Q: The target is Immunity protein 50 of a polymorphic toxin system, from Actinoplanes, or possibly one domain of it.

Target sequence: MTGWTQALGNPEGILAVYGGEPPELAAVHVHEVTLHRDGPSLTVTVDLPVFPARPPAKWVRERYDVVQIQLRFFGLTDVELRGFGTDPMADIVLSPGDPVRVEIVSPVLTLTASAGFVDVAGISAYQAAGSR

Starting nanobody sequence: QVQLVESGGGLVQAGGSLRLSCAASGFTAPISTAYWYRQAPGKEREWVAAINLLTGITRYADSVKGRFTISRDNAKNTVYLQMNSLKPEDTAVYYCNVQTIDGSGTYTDYWGQGTQVTVSA

Structure prediction before any mutation:
């Protein structure tokens, strides 16, 4: 129950997918970092490092092996971003509070931000290229 | 027939109050979280408030803290936004948004049609 999901406004979905034990946000592939004027807001798209032990039946039928989530932050009070690359692999720390804090750290990318809330805006799965 | 219907908008003078309602019907999956957003003419949609419907925990945008209160009535399947000390910059269409999660772990967002709030000087 503890961990990064304590910072979420809507933790129930990701907890249900992982049976209450979602993976740490360590060594995750960061696909996108998107800033929008509305809010202002930040969306971070990442692959989770571990596939759930009891996945949804559709994911088994489709032979999916990677879970992707979108973390959405609204009400940003600041953003600091340094670096980026084609495949940043990062550790992400979400700190609960008012504001919520996010820290994304990798050798090629650092991002810090404060927000009014963070939620999981999407959970999806796919089959990684070259896996079968 | 899933529906979210906002009501309670209207014209009000600065310093006044309005209470918005978002009535939910036709849902087969439980609603986990409800949100209010707003969009002023020529601006992007802005988050206003959120409530977790299980725990009752609330969050607010800085621009509305102390003036707006989000609440719920689970028996009526309705979420409210009490708006006090209204300012002209609160003029916008206000949207209710809810998320559900099904048994497969899929999140679905539902949006209402919006209700107009106009605050005159």
């Amino acid at each position: 129950m503890t961990g990064w999901t304590q910072a979420l406004g809507n933790p129930e979905g990701i907890l249900a997918v992982y049976g209450g034990e979602p993976p740490e946000l360590a060594a995750v592939h960061v696909h996108e970092v998107t800033l929008h004027r509305d809010g202002p807001s930040l969306t971070v798209t990442v692959d989770l490092p571990v596939f759930p032990a009891r996945p949804p039946a559709k994911w088994v039928r489709e032979r999916y092996d990677v879970v992707q989530i979108q973390l959405r932050f609204f009400g940003l009070t600041d953003v600091e971003l340094r670096g980026f690359g084609t495949d940043p692999m990062a550790d992400i720390v979400l700190s609960p509070g008012d504001p919520v804090r996010v820290e994304i750290v990798s050798p090629v990318l650092t991002l810090t931000a404060s927000a009014g809330f963070v939620d999981v805006a999407g959970i999806s799965a796919y089959q990684a290229a070259g896996s079968r | 027939q899933v529906q979210l219907v906002e009501s309670g908008g209207g014209l009000v003078q600065a310093g006044g109050s309005l209470r918005l309602s978002c009535a939910a019907s036709g849902f087969t999956a439980p609603i986990s979280t409800a949100y209010w957003y707003r969009q002023a003419p020529g601006k992007e949609r802005e988050w206003v408030a959120a409530i977790n419907l299980l725990t009752g925990i609330t969050r607010y945008a800085d621009s509305v803290k102390g003036r707006f209160t989000i609440s719920r009535d689970n028996a009526k399947n309705t979420v409210y936004l009490q708006m006090n000390s209204l300012k002209p910059e609160d003029t916008a269409v206000y949207y209710c948004n809810v998320q559900t999660i099904d048994g497969s772990g899929t999140y679905t967002d539902y949006w209402g049609q919006g209700t107009q709030v106009t605050v005159s000087a």

A: All structures and binding effects here are predicted by a model, and none is an experimental finding.

Q: Numbering straight along each chain, the first candidate is p.Thr33Ala in the nanobody's CDR1. Thr33 only grazes the target's Gly9 and Asn10. What happens?

A: Predicted binding is essentially unchanged, so the parent sequence stays. Ala33 still brushes Asn10, and the threonine's hydroxyl and methyl groups appear to contribute little in this setting.

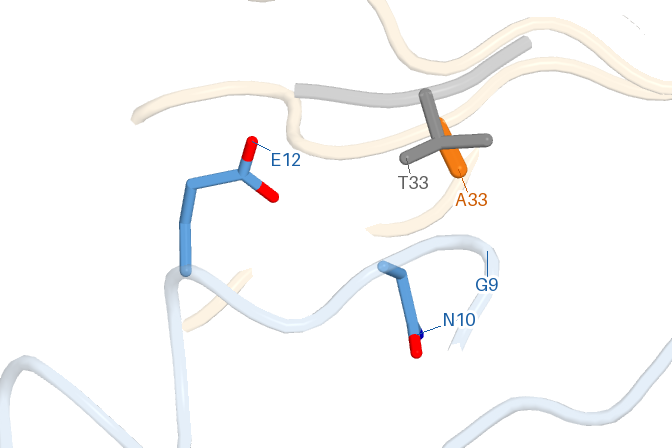
The p.Thr33Ala edit beside target Gly9, Asn10 and Glu12, with the old side chain gray, the new one orange and target residues blue. Each close-up shows one of several predicted models, with close polar atoms joined by dashes; only those that persist from model to model count as bonds in the text.

Q: What about p.Ile57Phe in CDR2, where the isoleucine has no consistent contact with the target?

A: This candidate is a far better predicted binder and becomes the parent sequence. Phe57 rests against the target's Gly9 and Phe117. Elsewhere, the binder's Tyr35 reaches target Phe74, Trp47 reaches Gly75, and Arg45 forms a backbone hydrogen bond with Asp38. The broad ring probably covers surface that isoleucine cannot, since glycine leaves its backbone exposed and Phe117 offers an aromatic partner.

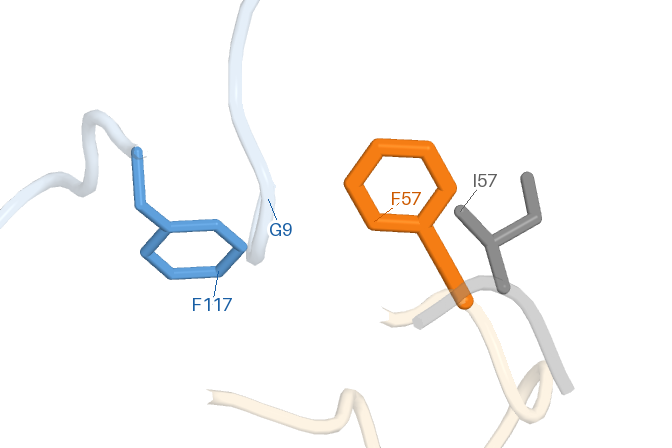
The p.Ile57Phe edit with target Gly9 and Phe117.

Q: The binder's Tyr35, in CDR1, lies against target Phe74 and Phe117 and hydrogen-bonds to Asp119. How does p.Tyr35Trp fare?

A: It is predicted to impair binding severely and is dropped. Trp35 keeps the contacts with the phenylalanines but loses the bond to Asp119, while the binder's Arg45 loses its backbone hydrogen bond and salt bridge with Asp38. The site seems to need tyrosine's particular combination of a modest ring and a hydroxyl at the tip.

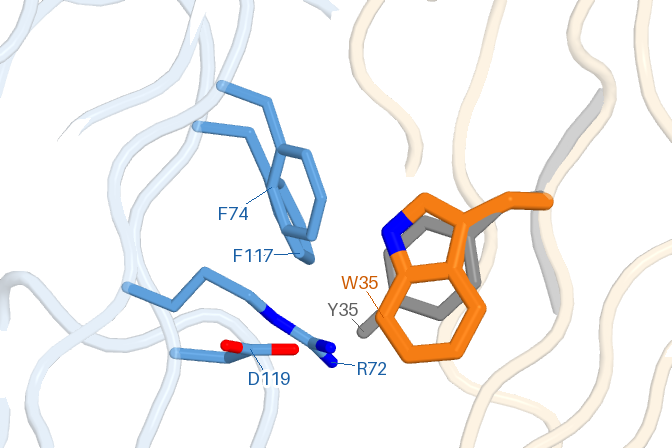
The p.Tyr35Trp edit with target Arg72, Phe74, Phe117 and Asp119.

Q: Also in CDR1, Ser32 makes no lasting contact with the target. What does p.Ser32Leu do?

A: The edit is expected to help, and it joins the parent sequence. Leu32 settles against the target's Asn10. A larger, nonpolar side chain likely closes a gap that serine is too short to span, and even a polar residue like asparagine offers surface to lean on.

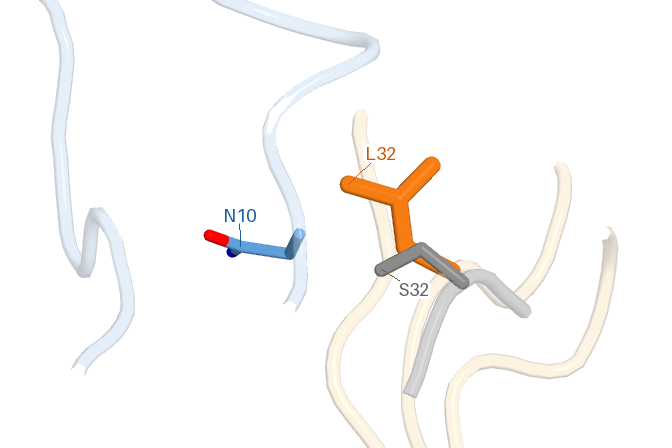
The p.Ser32Leu edit with target Asn10.

Q: Arg59 in CDR2 hydrogen-bonds to the backbone of target Gly97 and Gly116 and lies along Asp98 and Phe117. What follows from p.Arg59Tyr?

A: The model makes this candidate much less likely to bind, so Arg59 stays. Tyr59 touches Gly9 and Phe117, without the backbone bonds or the Asp98 contact. The binder's Thr33 loses Phe117, Trp47 loses Gly75 and Phe57 loses Gly9. New contacts, from binder Ile101 to target Gly13 and from binder Ser104 to target Lys58 and Trp59, do not compensate. Arginine's long, positively charged side chain probably suits the backbone oxygens and nearby aspartate in a way that a neutral ring cannot.

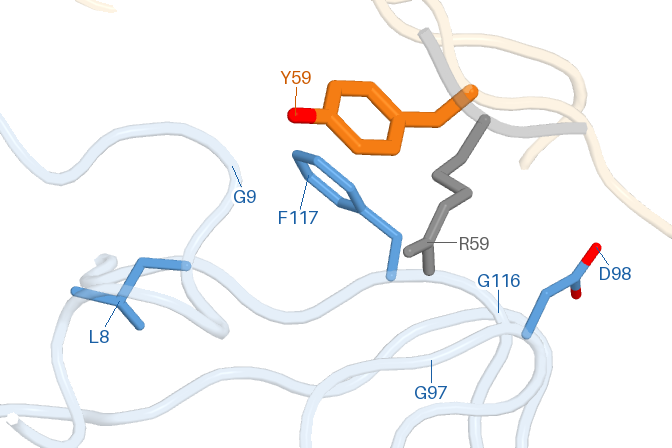
The p.Arg59Tyr edit with target Leu8, Gly9, Gly97, Asp98, Gly116 and Phe117.

Q: And p.Phe57Gln, replacing the CDR2 ring that sits on target Gly9 and Phe117?

A: It gives a poorer predicted binder, and the parent sequence keeps Phe57. Gln57 finds no stable partner. The binder's Arg59 also stops lying against target Asp98, and its Asp62 comes near that same negative charge. Neither isoleucine nor glutamine engages this patch, which suggests that a flat aromatic face is what matters.

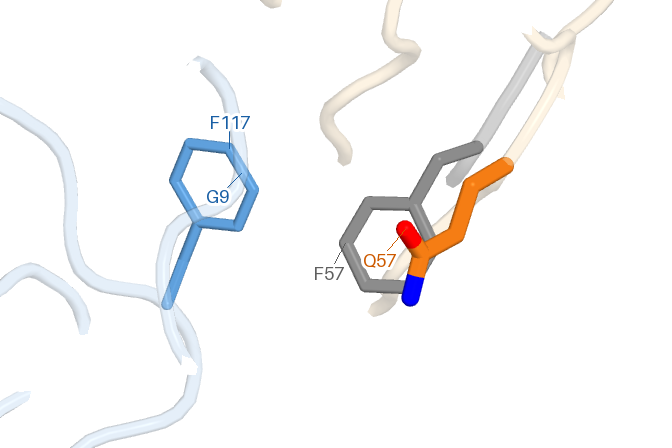
The p.Phe57Gln edit with target Gly9 and Phe117.

Q: In CDR3, Ile101 just skims the target's Gly13. How does p.Ile101Met compare?

A: The prediction hardly moves, and Ile101 is retained. Met101 makes fuller contact with Gly13, in a target helix, but that brings no evident benefit. Side-chain contact here may simply count for little.

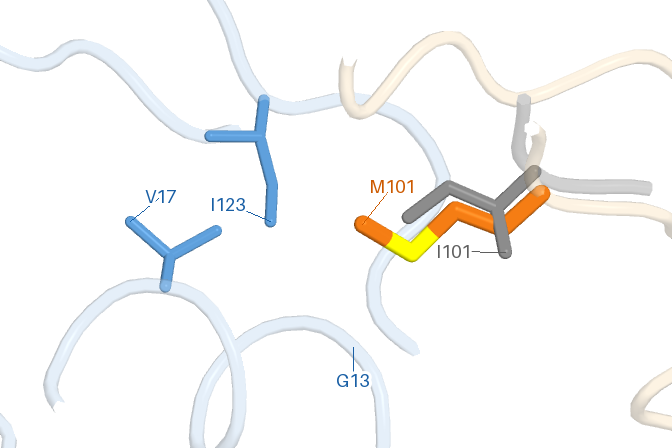
The p.Ile101Met edit with target Gly13, Val17 and Ile123.

Q: What does p.Ile101Pro do at that same light contact with Gly13?

A: It is predicted to destabilize the complex greatly and is set aside. Pro101 is out of steady reach of the target. The binder's Gln99 loses a hydrogen bond to the Val120 backbone, Tyr107 loses contact with Gly122, and Arg45 no longer rests on Asp38. Since methionine is tolerated, the likely cause lies in the backbone: proline restricts its angles and removes an amide hydrogen, which could reshape CDR3.

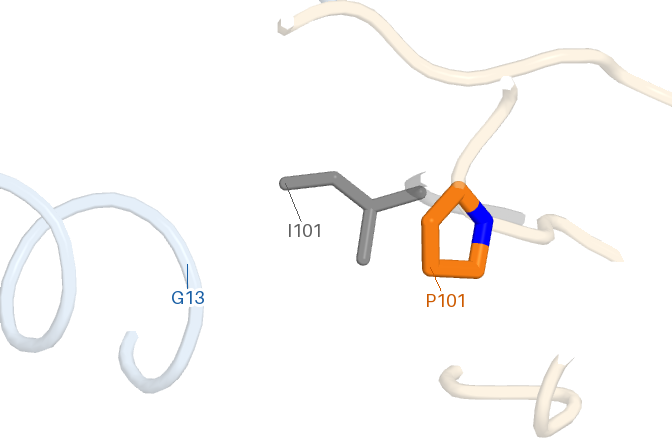
The p.Ile101Pro edit with target Gly13.

Q: Further along CDR3, Gly105 makes only glancing contact with target Ile123. What is the result of p.Gly105Phe?

A: Binding is predicted to improve, and Phe105 is carried forward. The ring meets the target's Ala16 and Val17, in a helix, and Pro56, in a loop. These form a nonpolar patch that glycine has no side chain to cover, so burying it plausibly explains the gain.

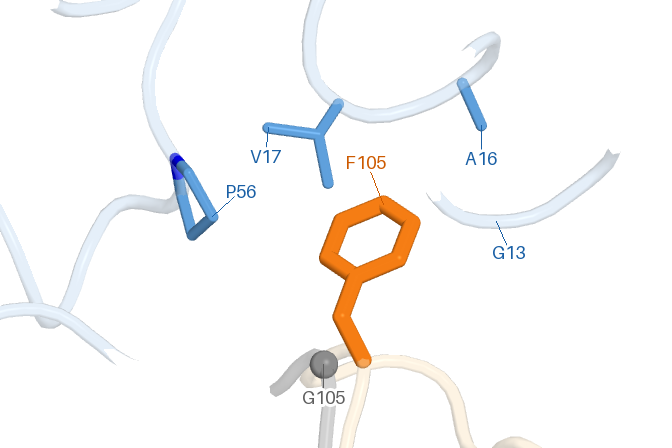
The p.Gly105Phe edit with target Gly13, Ala16, Val17 and Pro56.

Q: The binder's Ala50, in CDR2, sits against target Phe117. What about p.Ala50Trp?

A: That is expected to hurt badly, so the parent sequence stands. Trp50 contacts Gly9 and Phe117, and the binder's Tyr35 gains a hydrogen bond to Arg72. However, Thr33 loses Phe117, and the framework's Arg45 and Trp47 lose backbone hydrogen bonds with target Asp38 and Gly39. The space around Phe117 is already well filled, and so large a ring probably wedges the partners out of position.

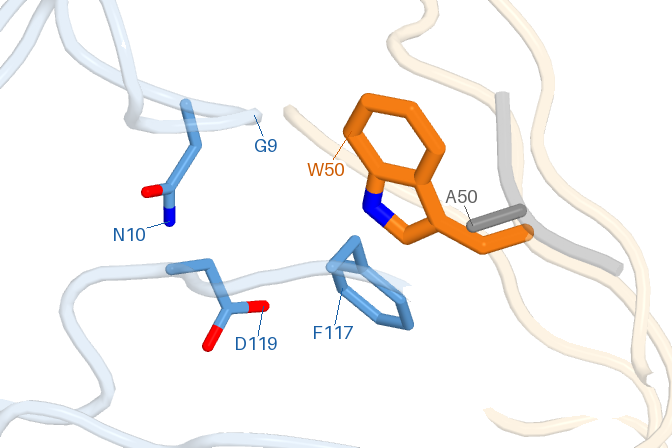
The p.Ala50Trp edit with target Gly9, Asn10, Phe117 and Asp119.

Q: In the current parent sequence, Arg59 bonds to the target's Gly97 backbone, lies along Asp98 and Phe117, and forms a salt bridge with Asp98. How does p.Arg59Leu fare?

A: This candidate is a far poorer predicted binder and is not kept. The model cannot place it on the target with confidence, so its contacts are unknown. Leucine, like tyrosine, lacks arginine's charge and branched hydrogen-bonding tip, which supports the inference that nonpolar contact alone is insufficient here.

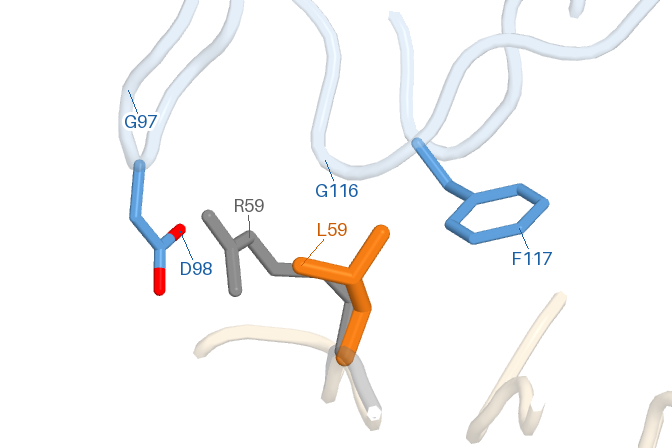
The p.Arg59Leu variant laid onto the parent sequence's pose, with target Gly97, Asp98, Gly116 and Phe117.

Q: Leu54 in CDR2 leans on the target's Glu12. What does p.Leu54Met change?

A: Predicted binding stays about level, and Leu54 remains. Met54 leans on Glu12 too. The two side chains are similar in size and both nonpolar, so they presumably serve equally well.

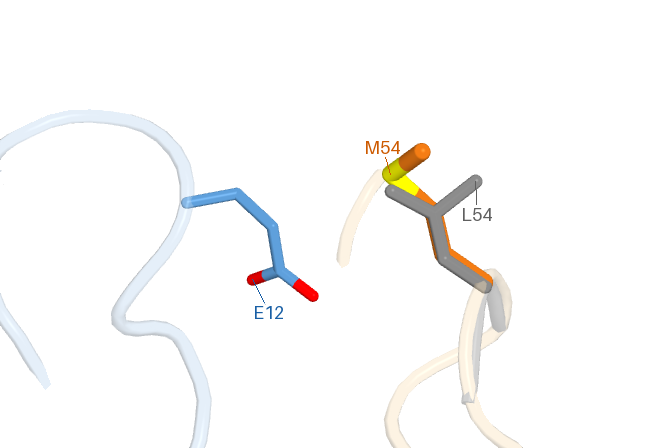
The p.Leu54Met edit with target Glu12.

Q: Nearby in CDR2, Asn52 hydrogen-bonds to the target's Gly9 backbone and to Glu12. What happens with p.Asn52Tyr?

A: A large loss of complex stability is predicted, and the edit is discarded. Tyr52 lies against Gly9 and bonds to Asp119, giving up the original hydrogen bonds. The binder's Thr33 loses Phe117, Tyr35 loses Phe74, and Arg45 loses its backbone bond with Asp38. Arg59 gains a bond to the Gly116 backbone, while Asp62 approaches the like-charged Asp98. The ring is probably too long for a site that fits a short amide.

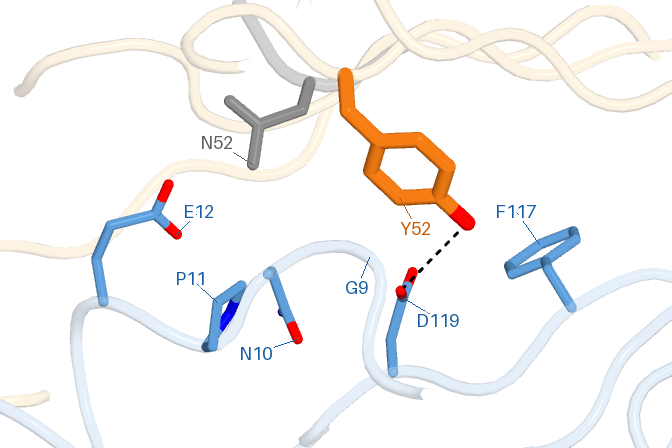
The p.Asn52Tyr edit with target Gly9, Asn10, Pro11, Glu12, Phe117 and Asp119.

Q: And p.Asn52Gln, at the same position facing Gly9 and Glu12?

A: By the model, it is far less likely to bind, so Asn52 stays. Gln52 still hydrogen-bonds to the Gly9 backbone and Glu12, and it also presses against Gly9, while the binder's Phe57 loses its contact there. These changes do not fully explain so large an effect. The extra methylene may crowd Phe57, and both replacements point to a tight limit on length.

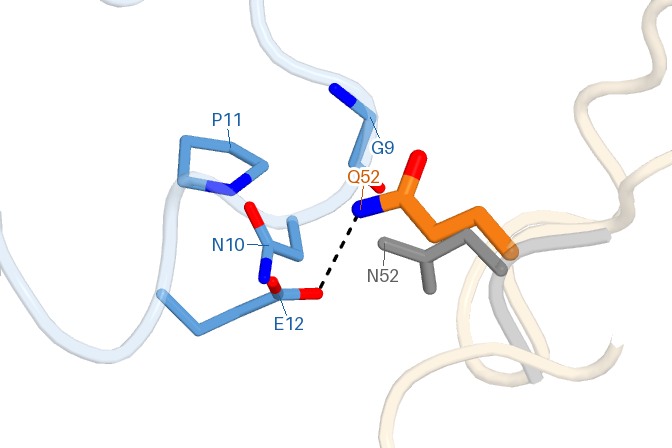
The p.Asn52Gln edit with target Gly9, Asn10, Pro11 and Glu12.

Q: Leu32 in CDR1 now rests on target Asn10 and Glu12. How does p.Leu32Ile compare?

A: There is no appreciable predicted difference, and the parent sequence keeps Leu32. Ile32 touches Asn10 and Glu12 only lightly. Nonpolar bulk beyond that of serine may matter more here than exact shape or closeness of contact.

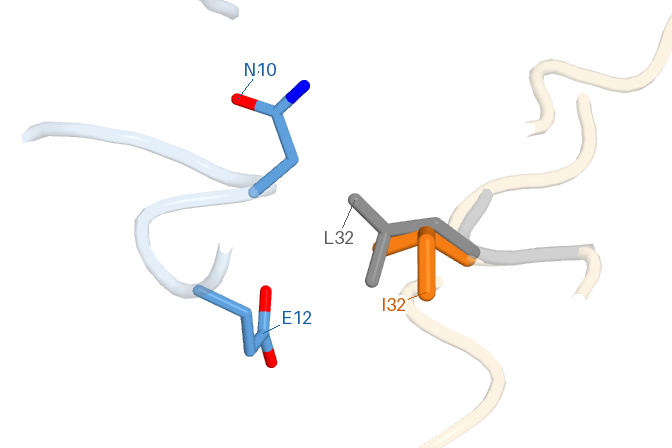
The p.Leu32Ile edit with target Asn10 and Glu12.

Q: Which design comes out best overall?

A: The one carrying p.Ser32Leu/p.Ile57Phe/p.Gly105Phe. It is a far better predicted binder than the starting nanobody, and its interface is modelled with confidence.

Final sequence: QVQLVESGGGLVQAGGSLRLSCAASGFTAPILTAYWYRQAPGKEREWVAAINLLTGFTRYADSVKGRFTISRDNAKNTVYLQMNSLKPEDTAVYYCNVQTIDGSFTYTDYWGQGTQVTVSA

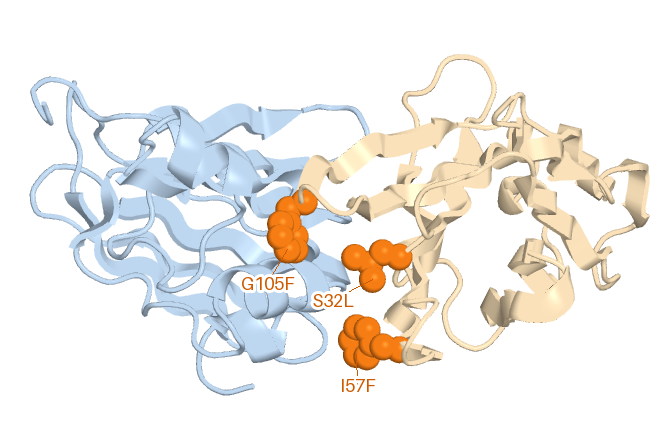
The whole final complex, with the target pale blue, the binder pale orange and side chains that differ from the start as orange spheres.

Q: What does this target want from a binder?

A: The predictions favor a close fit around the target's Phe117 and Phe74, with precisely placed polar groups alongside. On the binder, that means tyrosine at 35 to reach Asp119, a small residue at 50, a short asparagine at 52 for Gly9 and Glu12, and arginine at 59 for Asp98 and the neighboring backbone.

They also favor nonpolar side chains where the binder otherwise falls short of the target: an aromatic ring at 57 over Gly9 and Phe117, another at 105 over Ala16, Val17 and Pro56, and leucine or isoleucine at 32 beside Asn10. Positions 33, 54 and 101 tolerate the mild substitutions tried.

Other modelled contacts are not tested by any edit. Framework residues Tyr37 and Trp47 cover target Phe74, while Glu44, Arg45 and Lys65 form salt bridges with Arg37, Asp38 and Asp98, respectively. In CDR3, Gln99 bonds to Asn10 and the Val120 backbone, Tyr107 lies along Val120 to Ile123, and Asp109 pairs with Arg72.

The changes to avoid, according to the predictions, are extra bulk at 35, 50 or 52, an uncharged replacement at 59, a flexible polar residue at 57, and proline at 101.